An exposed β-strand beside a glycine-rich loop poses an awkward chemical problem: much of what it offers is backbone, whose polar groups a partner must meet at the proper distance and angle. Such is the site considered here, on a SpaA-like prealbumin fold domain-containing protein from Bacteroidota. The binder is a nanobody. All structures and binding effects are model predictions, and experiments might show otherwise.

Target sequence: MRKAGFIFLIGLSLASFRTVQLFNTSLTITVRDEVGNTVAGASVKLFETEENYTKETNSIAEGTTDAKGVAKFKKLKPAAYFVLVKKDDKDNAGGGEKIGKLEEGKFNKVTIVIQ

Starting nanobody, numbered sequentially along the chain: QVQLQESGGGLVQAGGSLRLSCAASERNSRPYIMGWFRQGPGKEREFAAAILVFEGITYYADSVKGRFTISRDNDKNTVYLQMNSLKPDDTAVYYCAATRTFFEGLQYSPEFYSYWGQGTQVTVSS

At the outset, the binder's CDR3 loop pairs its backbone with target Lys109, Thr111 and Val113, and also reaches the target's glycine loop, Gly94 to Gly96. CDR1 and CDR2 gather around target Arg32. Each mutant is made from, and compared with, the best design so far, called the reference. All substitutions are in the binder.

## Mutant 1: position 99

When Thr99Ser is put into the binder, predicted affinity rises. Neither residue makes steady contact with the target from this CDR3 position, and neighbouring Arg100 loses its packing on target Val113, so the contacts do not explain the gain. Ser99 is carried forward.

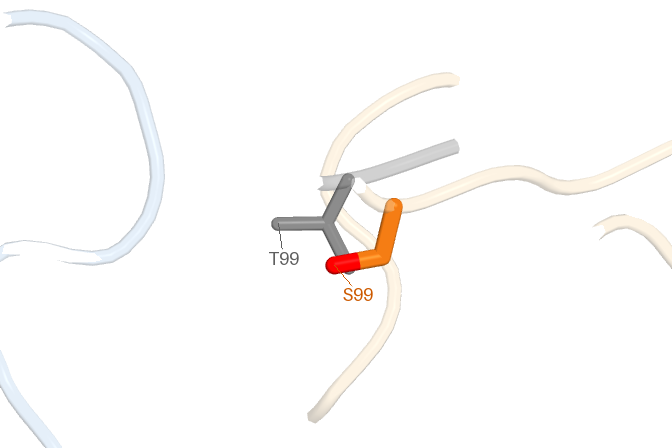
Thr99Ser, with the old side chain gray and the new one orange; target residues, blue in these close-ups, are here too distant to be drawn. Only one of the repeated predictions is pictured each time, with dashes for its possible hydrogen bonds; some don't hold up in repeat predictions, and the text doesn't count them.

## Mutant 2: all three CDRs

Arg30Gly + Glu55Asp + Phe103Glu + Tyr108Asp is predicted to associate far more readily than the reference. Phe103 lay against target Gly100, Leu102, Asn108 and Val110. Glutamate keeps the first and last of these contacts and adds a hydrogen bond to the backbone of target Gly100, which a phenyl ring cannot supply. Binder Arg100 and Thr101 also gain backbone bonds to target Gly95.

Gly30 gives up arginine's bond to the backbone of target Glu34, Asp55 preserves the salt bridge to target Arg32, and position 108 stays off the interface. Better pairing with exposed backbone may explain the gain, but no substitution can be credited alone. All four are kept.

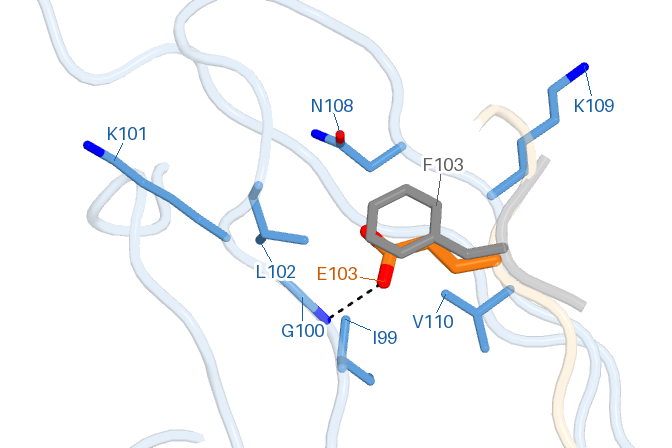
Phe103Glu among target Ile99, Gly100, Leu102, Asn108 and Val110.

## Mutant 3: position 107

Gln107Glu has essentially no expected effect on affinity. Neither the amide nor the carboxylate engages the target steadily, so the new CDR3 charge appears to have no partner. The reference stands.

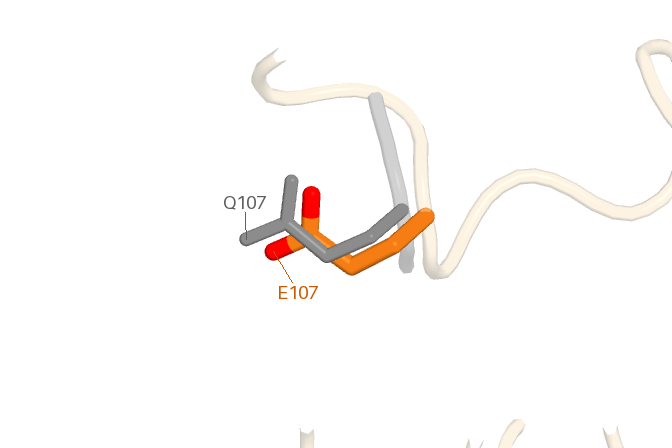
Gln107Glu, with no target residue near enough to be drawn.

## Mutant 4: along CDR3

With Arg100Lys + Phe102Gly + Phe112Met + Ser114Thr in the binder, predicted affinity falls. Arg100 bonded to the backbone of target Ala93, Gly95 and Val113 and rested against target Gln115, whereas lysine retains only the main-chain bond to target Val113. Charge is conserved, which suggests that the broad, hydrogen-donating guanidinium group matters.

Other changes may share the cost: Met112 loses the contact with target Gly100, and binder Thr101 lets go of target Gly95. Gly102 still pairs with target Thr111, and position 114 remains marginal. The set is discarded.

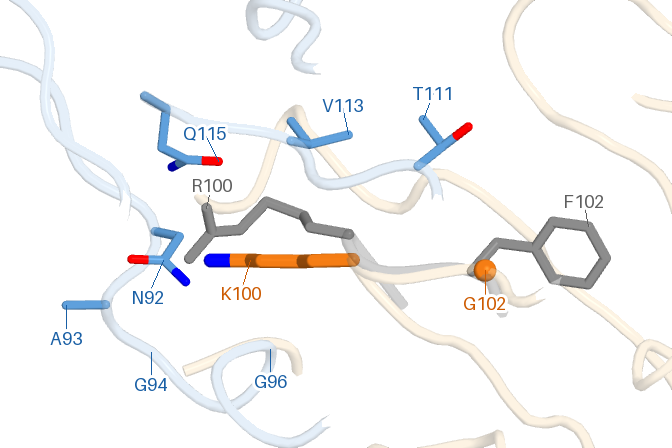
Arg100Lys and Phe102Gly near target Ala93, Gly94, Thr111, Val113 and Gln115.

## Mutant 5: position 114

The Ser114Lys mutant is modelled to associate about as readily as the reference. Serine only grazed the target's glycine loop, while lysine lies along it and forms a salt bridge with target Glu97. However, binder Thr101 loses its bonds to target Gly95, perhaps cancelling the benefit. The reference is unchanged.

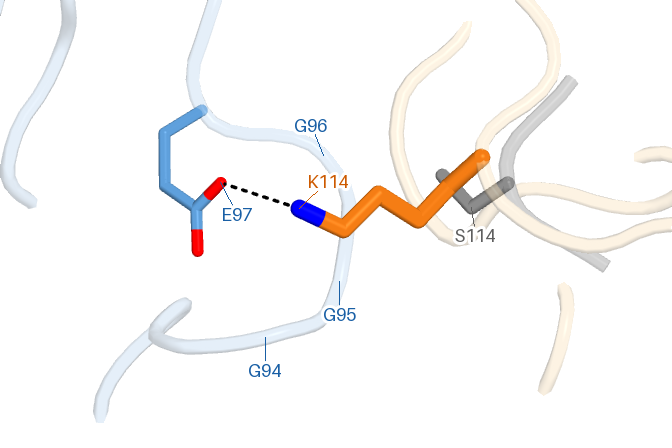
Ser114Lys beside target Gly94, Gly95, Gly96 and Glu97.

## Mutant 6: positions 31, 106 and 114

The predicted effect of Pro31Leu + Leu106Lys + Ser114Lys on affinity is beneficial. Position 31 in CDR1 has no steady contact before or after. Position 106 shifts from skimming target Gly100 to skimming target Lys101 and Glu103, and Lys114 forms no salt bridge this time.

Elsewhere, binder Asn28 gains a bond to target Gln115, binder Phe54 reaches target Val113, and binder Arg100 trades a bond to target Gly95 for one to target Gly94. Binder Tyr32 and Arg100 cease packing on target Val113. The benefit may be indirect, and since Ser114Lys alone was neutral, it probably needs at least one companion. All three enter the reference.

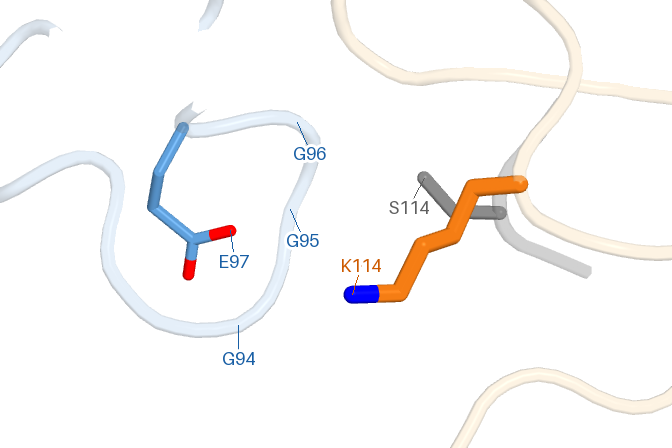
Ser114Lys in the triple mutant, with target Gly94 through Glu97.

## Mutant 7: positions 104 and 112

When Glu104Trp + Phe112Ala is introduced, computed affinity rises. Tryptophan keeps glutamate's backbone pairing and packing with target Lys109, then adds packing on target Val110 and a hydrogen bond to target Thr111. An indole, with its wide face and polar NH, plausibly suits this mixed strand surface.

Ala112 gives up the contact with target Gly100, while binder Lys106 gains a bond to the backbone of target Lys101. Neither substitution is tested alone, and both are carried forward.

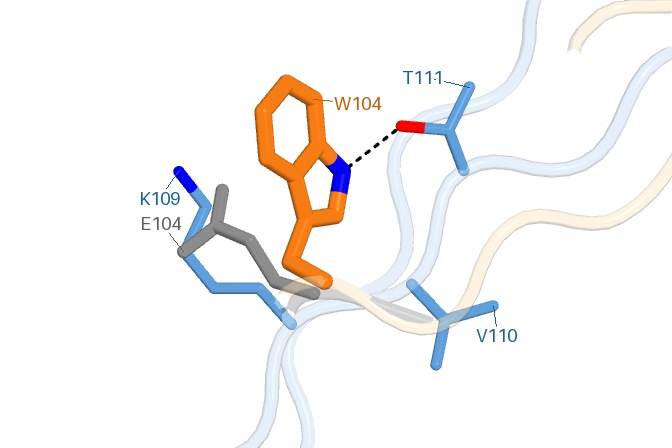
Glu104Trp against target Lys109, Val110 and Thr111.

## Mutant 8: positions 29 and 102

Ser29Ala + Phe102Tyr is expected to associate about as readily as the reference. Residue 29 only brushes target Gln115 in either form. Residue 102 holds target Thr111 through its backbone, a bond that the added hydroxyl leaves intact. Neither change is adopted.

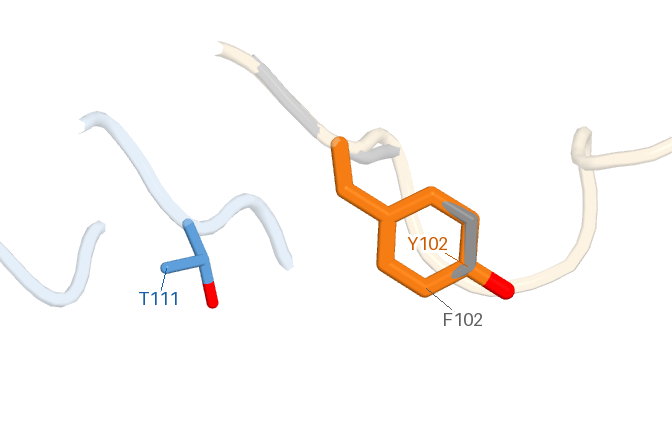
Phe102Tyr beside target Thr111.

## Mutant 9: position 30 and early CDR3

The computed effect of Gly30Tyr + Ser99Thr + Arg100Asn + Phe102Thr on affinity is strongly detrimental. The mutant cannot be placed reliably on the target, so its contacts are unknown. Asparagine may be too short to span target Gly94 and Gln115 as arginine did, and tyrosine may crowd the space around binder Gly30. Ser99Thr also reverses an earlier gain. The reference is retained.

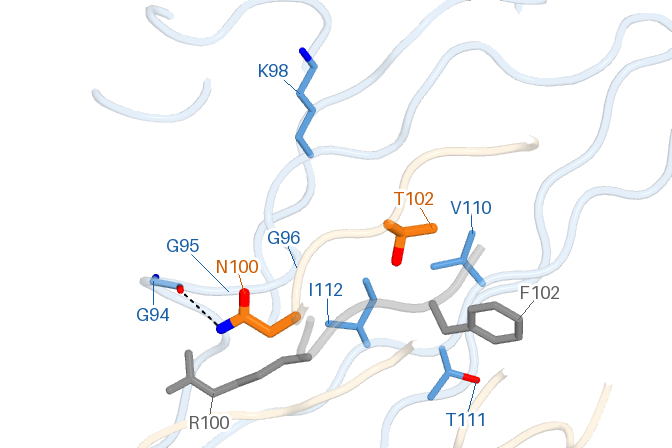
Arg100Asn and Phe102Thr, with target Gly94 to Gly96 and Val110 to Ile112.

## Mutant 10: later CDR3

Putting Trp104Glu + Ser109Pro + Lys114Ala into the binder lowers predicted affinity. Glu104 still pairs with target Lys109 but lacks tryptophan's contacts with target Val110 and Thr111. Ala114 scarcely reaches target Gly96, where lysine had come to rest, and position 109 stays out of contact. Binder Arg100 also loses packing. The result is consistent with a useful indole at 104, without isolating it, and the set is dropped.

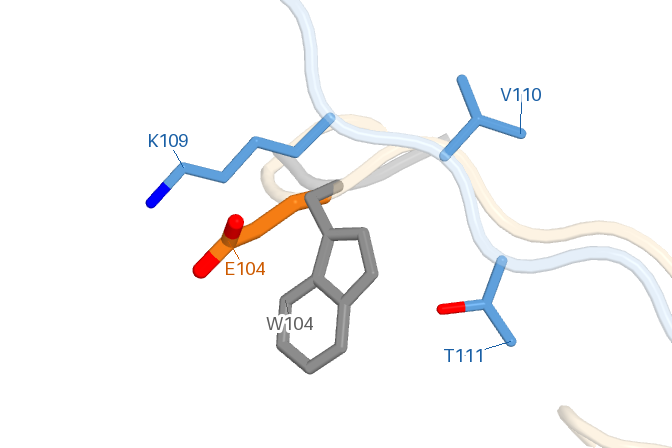
Trp104Glu alongside target Lys109, Val110 and Thr111.

## Mutant 11: positions 32 and 100

Tyr32Ser + Arg100Leu is predicted to associate less readily than the reference. The CDR1 tyrosine covered target Arg32, Thr111 and Val113, a patch that serine hardly reaches. Leu100 keeps the main-chain bond to target Val113, but has no side-chain donors and loses the contacts with target Gly94, Gly95 and Gln115. Either loss could account for the decline, and neither substitution is kept.

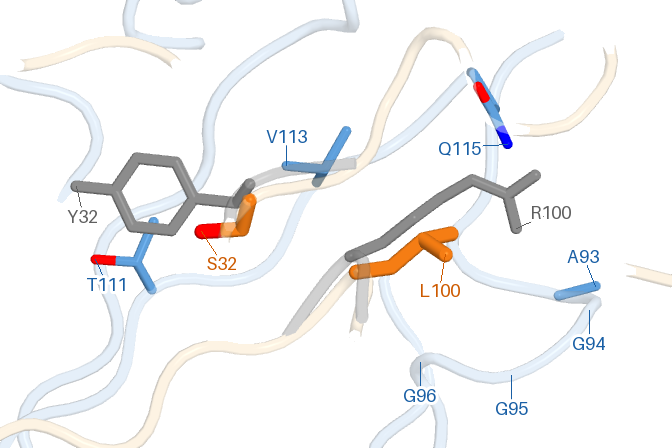
Arg100Leu and Tyr32Ser near target Gly94, Gly95, Thr111, Val113 and Gln115.

## Mutant 12: a charge at 99

No appreciable effect on affinity is expected from Ser99Asp. Like serine, aspartate sits at the fringe of the target's glycine loop. Binder Lys114 gains a contact with target Gly94, while binder Thr101 loses its main-chain bond to target Gly95. Serine and aspartate both lack threonine's β-branch, so loop conformation may matter more here than charge. Ser99 stays.

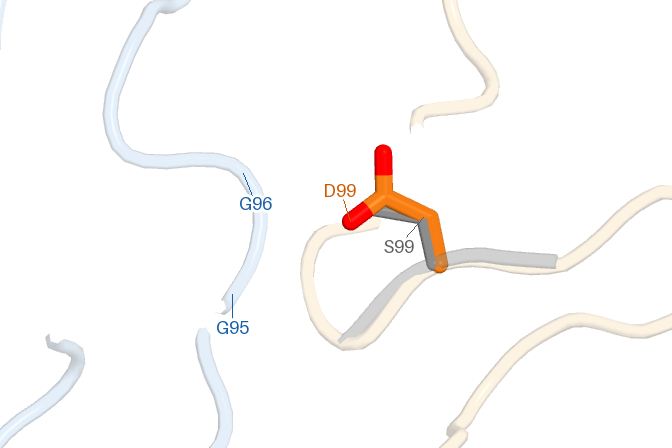
Ser99Asp near target Gly95 and Gly96.

## Mutant 13: three charged positions

When the binder receives Asp55Glu + Glu103Ile + Lys106Gln, modelled affinity falls. The salt bridge to target Arg32 survives. Ile103 still lies on target Ile99 and Val110, but its hydrocarbon side chain cannot bond to the backbone of target Gly100. Gln106 loses lysine's bond to the backbone of target Lys101. Packing alone seems a poor substitute for polar contacts along this loop, although the changes are not separated. None is retained.

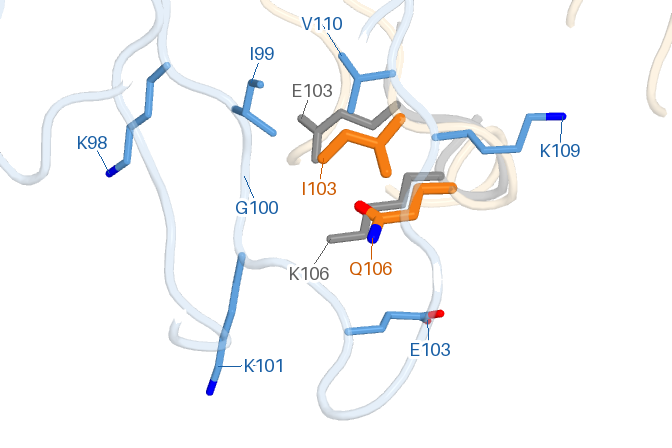
Glu103Ile and Lys106Gln with target Ile99, Gly100, Lys101, Glu103 and Val110.

## Mutant 14: an amide at 32

The predicted effect of Tyr32Asn on affinity is detrimental. Asparagine keeps contact with target Val113 and gains a bond to the backbone of target Thr111, but the ring's packing on target Arg32 and Thr111 is gone. CDR3 also loses contacts with target Gly95 and Gln115. This single substitution shows that tyrosine is preferred, probably because a small amide cannot replace its broad surface. Tyr32 remains.

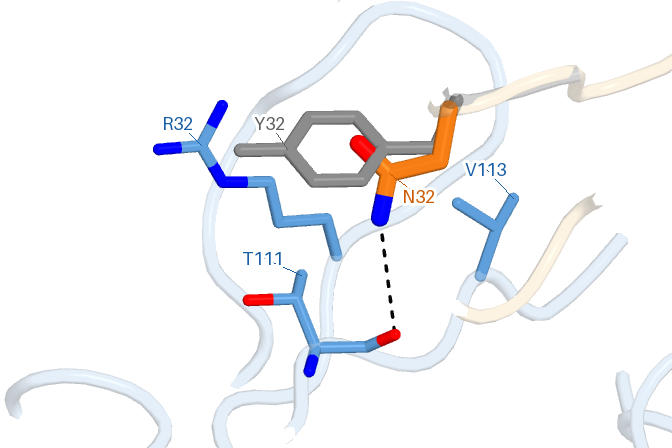
Tyr32Asn facing target Arg32, Thr111 and Val113.

## Mutant 15: position 30 and polar CDR3 residues

With Gly30Glu + Glu103Asp + Lys106Leu + Tyr115Phe in place, predicted affinity falls sharply. No dependable bound arrangement emerges, so any explanation rests on the old contacts. Leu106 and Phe115 lack the groups that bonded to the backbone of target Lys101 and Gly94, and Asp103 may fall short of target Gly100. Glu30 could also repel target Glu34. The mutant is set aside.

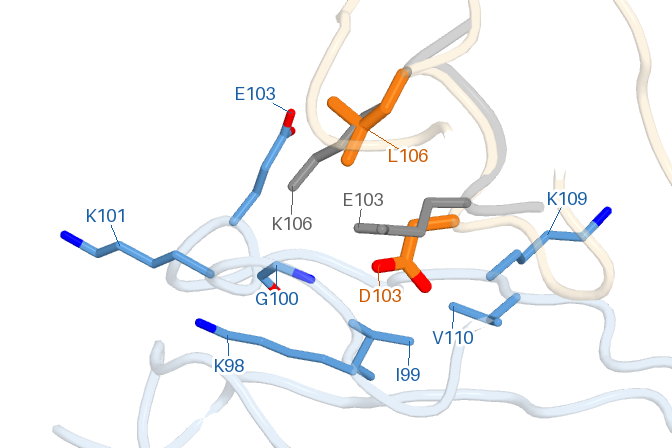
Glu103Asp and Lys106Leu, laid onto the reference's pose, near target Ile99, Gly100, Lys101 and Val110.

## Mutant 16: larger CDR1 side chains

Asn28Gln + Tyr32Trp is computed to associate less readily than the reference. Gln28 loses the backbone-mediated bond to target Gln115. Tryptophan covers tyrosine's patch and extends to target Gly36, but in CDR2, Asp55 loses its salt bridge and Phe54 leaves target Arg32 and Val113. The larger ring may gain its surface at its neighbours' expense. The reference stands.

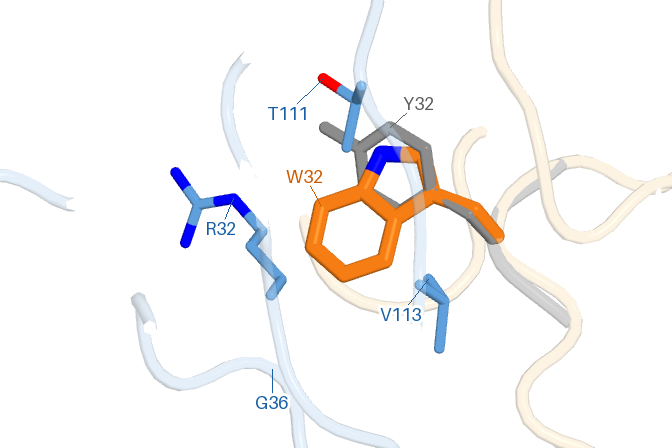
Tyr32Trp among target Arg32, Gly36, Thr111 and Val113.

## Mutant 17: positions 30 and 55

The expected effect of Gly30Lys + Asp55Gln on affinity is strongly detrimental. Lys30 makes more contact than glycine, resting on target Glu34 and bonding through its backbone to target Gln115. Neutral Gln55, however, forfeits the salt bridge, and binder Phe54 withdraws from target Arg32 and Glu34. Weakened CDR2 contacts, a side chain at 30, or both may be responsible. Neither change is kept.

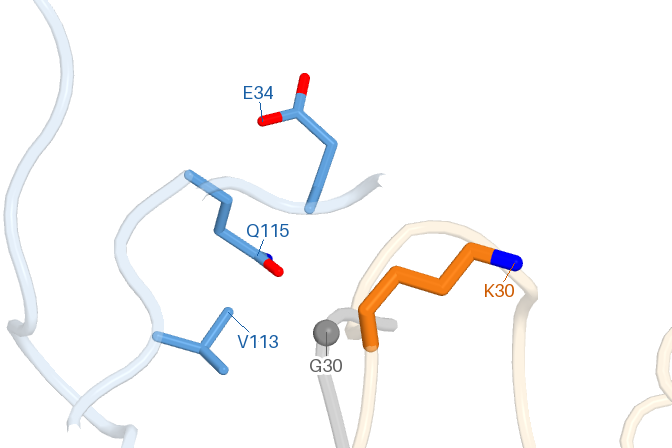
Gly30Lys beside target Glu34, Val113 and Gln115.

## Mutant 18: positions 55 and 101

When Asp55Asn + Thr101Leu is put into the binder, predicted affinity holds. Asn55 loses the salt bridge to target Arg32. Leu101 exchanges threonine's hydrogen bonds to the glycine loop for nonpolar contact with target Ile99, Val110 and Ile112. This packing may offset the lost polar contacts, or the salt bridge may contribute only modestly. The reference is unchanged.

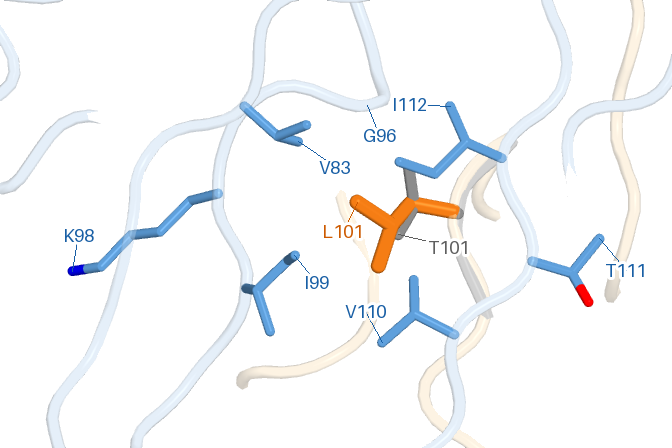
Thr101Leu with target Val83, Gly96, Ile99, Val110 and Ile112.

## The resulting design

The best design overall is mutant 7, which has a confidently modelled interface and is predicted to bind far better than the starting nanobody. It carries Arg30Gly + Pro31Leu + Glu55Asp + Thr99Ser + Phe103Glu + Glu104Trp + Leu106Lys + Tyr108Asp + Phe112Ala + Ser114Lys.

Final sequence: QVQLQESGGGLVQAGGSLRLSCAASERNSGLYIMGWFRQGPGKEREFAAAILVFDGITYYADSVKGRFTISRDNDKNTVYLQMNSLKPDDTAVYYCAASRTFEWGKQDSPEAYKYWGQGTQVTVSS

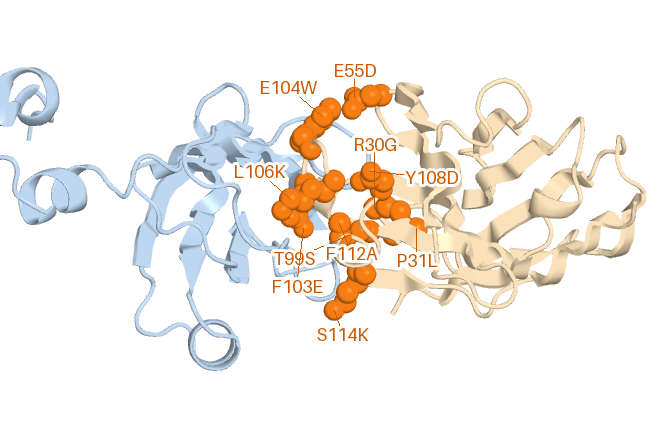
The whole final complex, with the target pale blue, the binder pale orange and the side chains that differ from the start as orange spheres.

## What the target asks of a binder

The predictions favor a CDR3 that pairs its backbone with the target strand through positions 100, 102 and 104, while polar side chains meet the exposed backbone of the adjoining loops. Binder Arg100, Thr101 and Tyr115 serve the glycine loop, and binder Glu103 and Lys106 serve target Gly100 and Lys101. Tryptophan appears to suit position 104. Most of these preferences are inferred from combined substitutions, whereas serine over threonine at 99 and tyrosine over asparagine at 32 are shown singly.

Around target Arg32, the favored arrangement is binder Tyr32 and Phe54 for packing, an acid at 55, and glycine nearby at 30. The acid can give way to asparagine when leucine occupies 101. There is also latitude for tyrosine at 102 and for an acid at 99 or 107, though without predicted gain.

The predictions argue against shrinking Tyr32 and, less directly, against enlarging it, replacing Arg100, placing a large side chain at 30, or stripping the hydrogen-bonding groups from 103, 106 and 115. They also discourage adding contacts at the cost of those that neighbouring residues already make.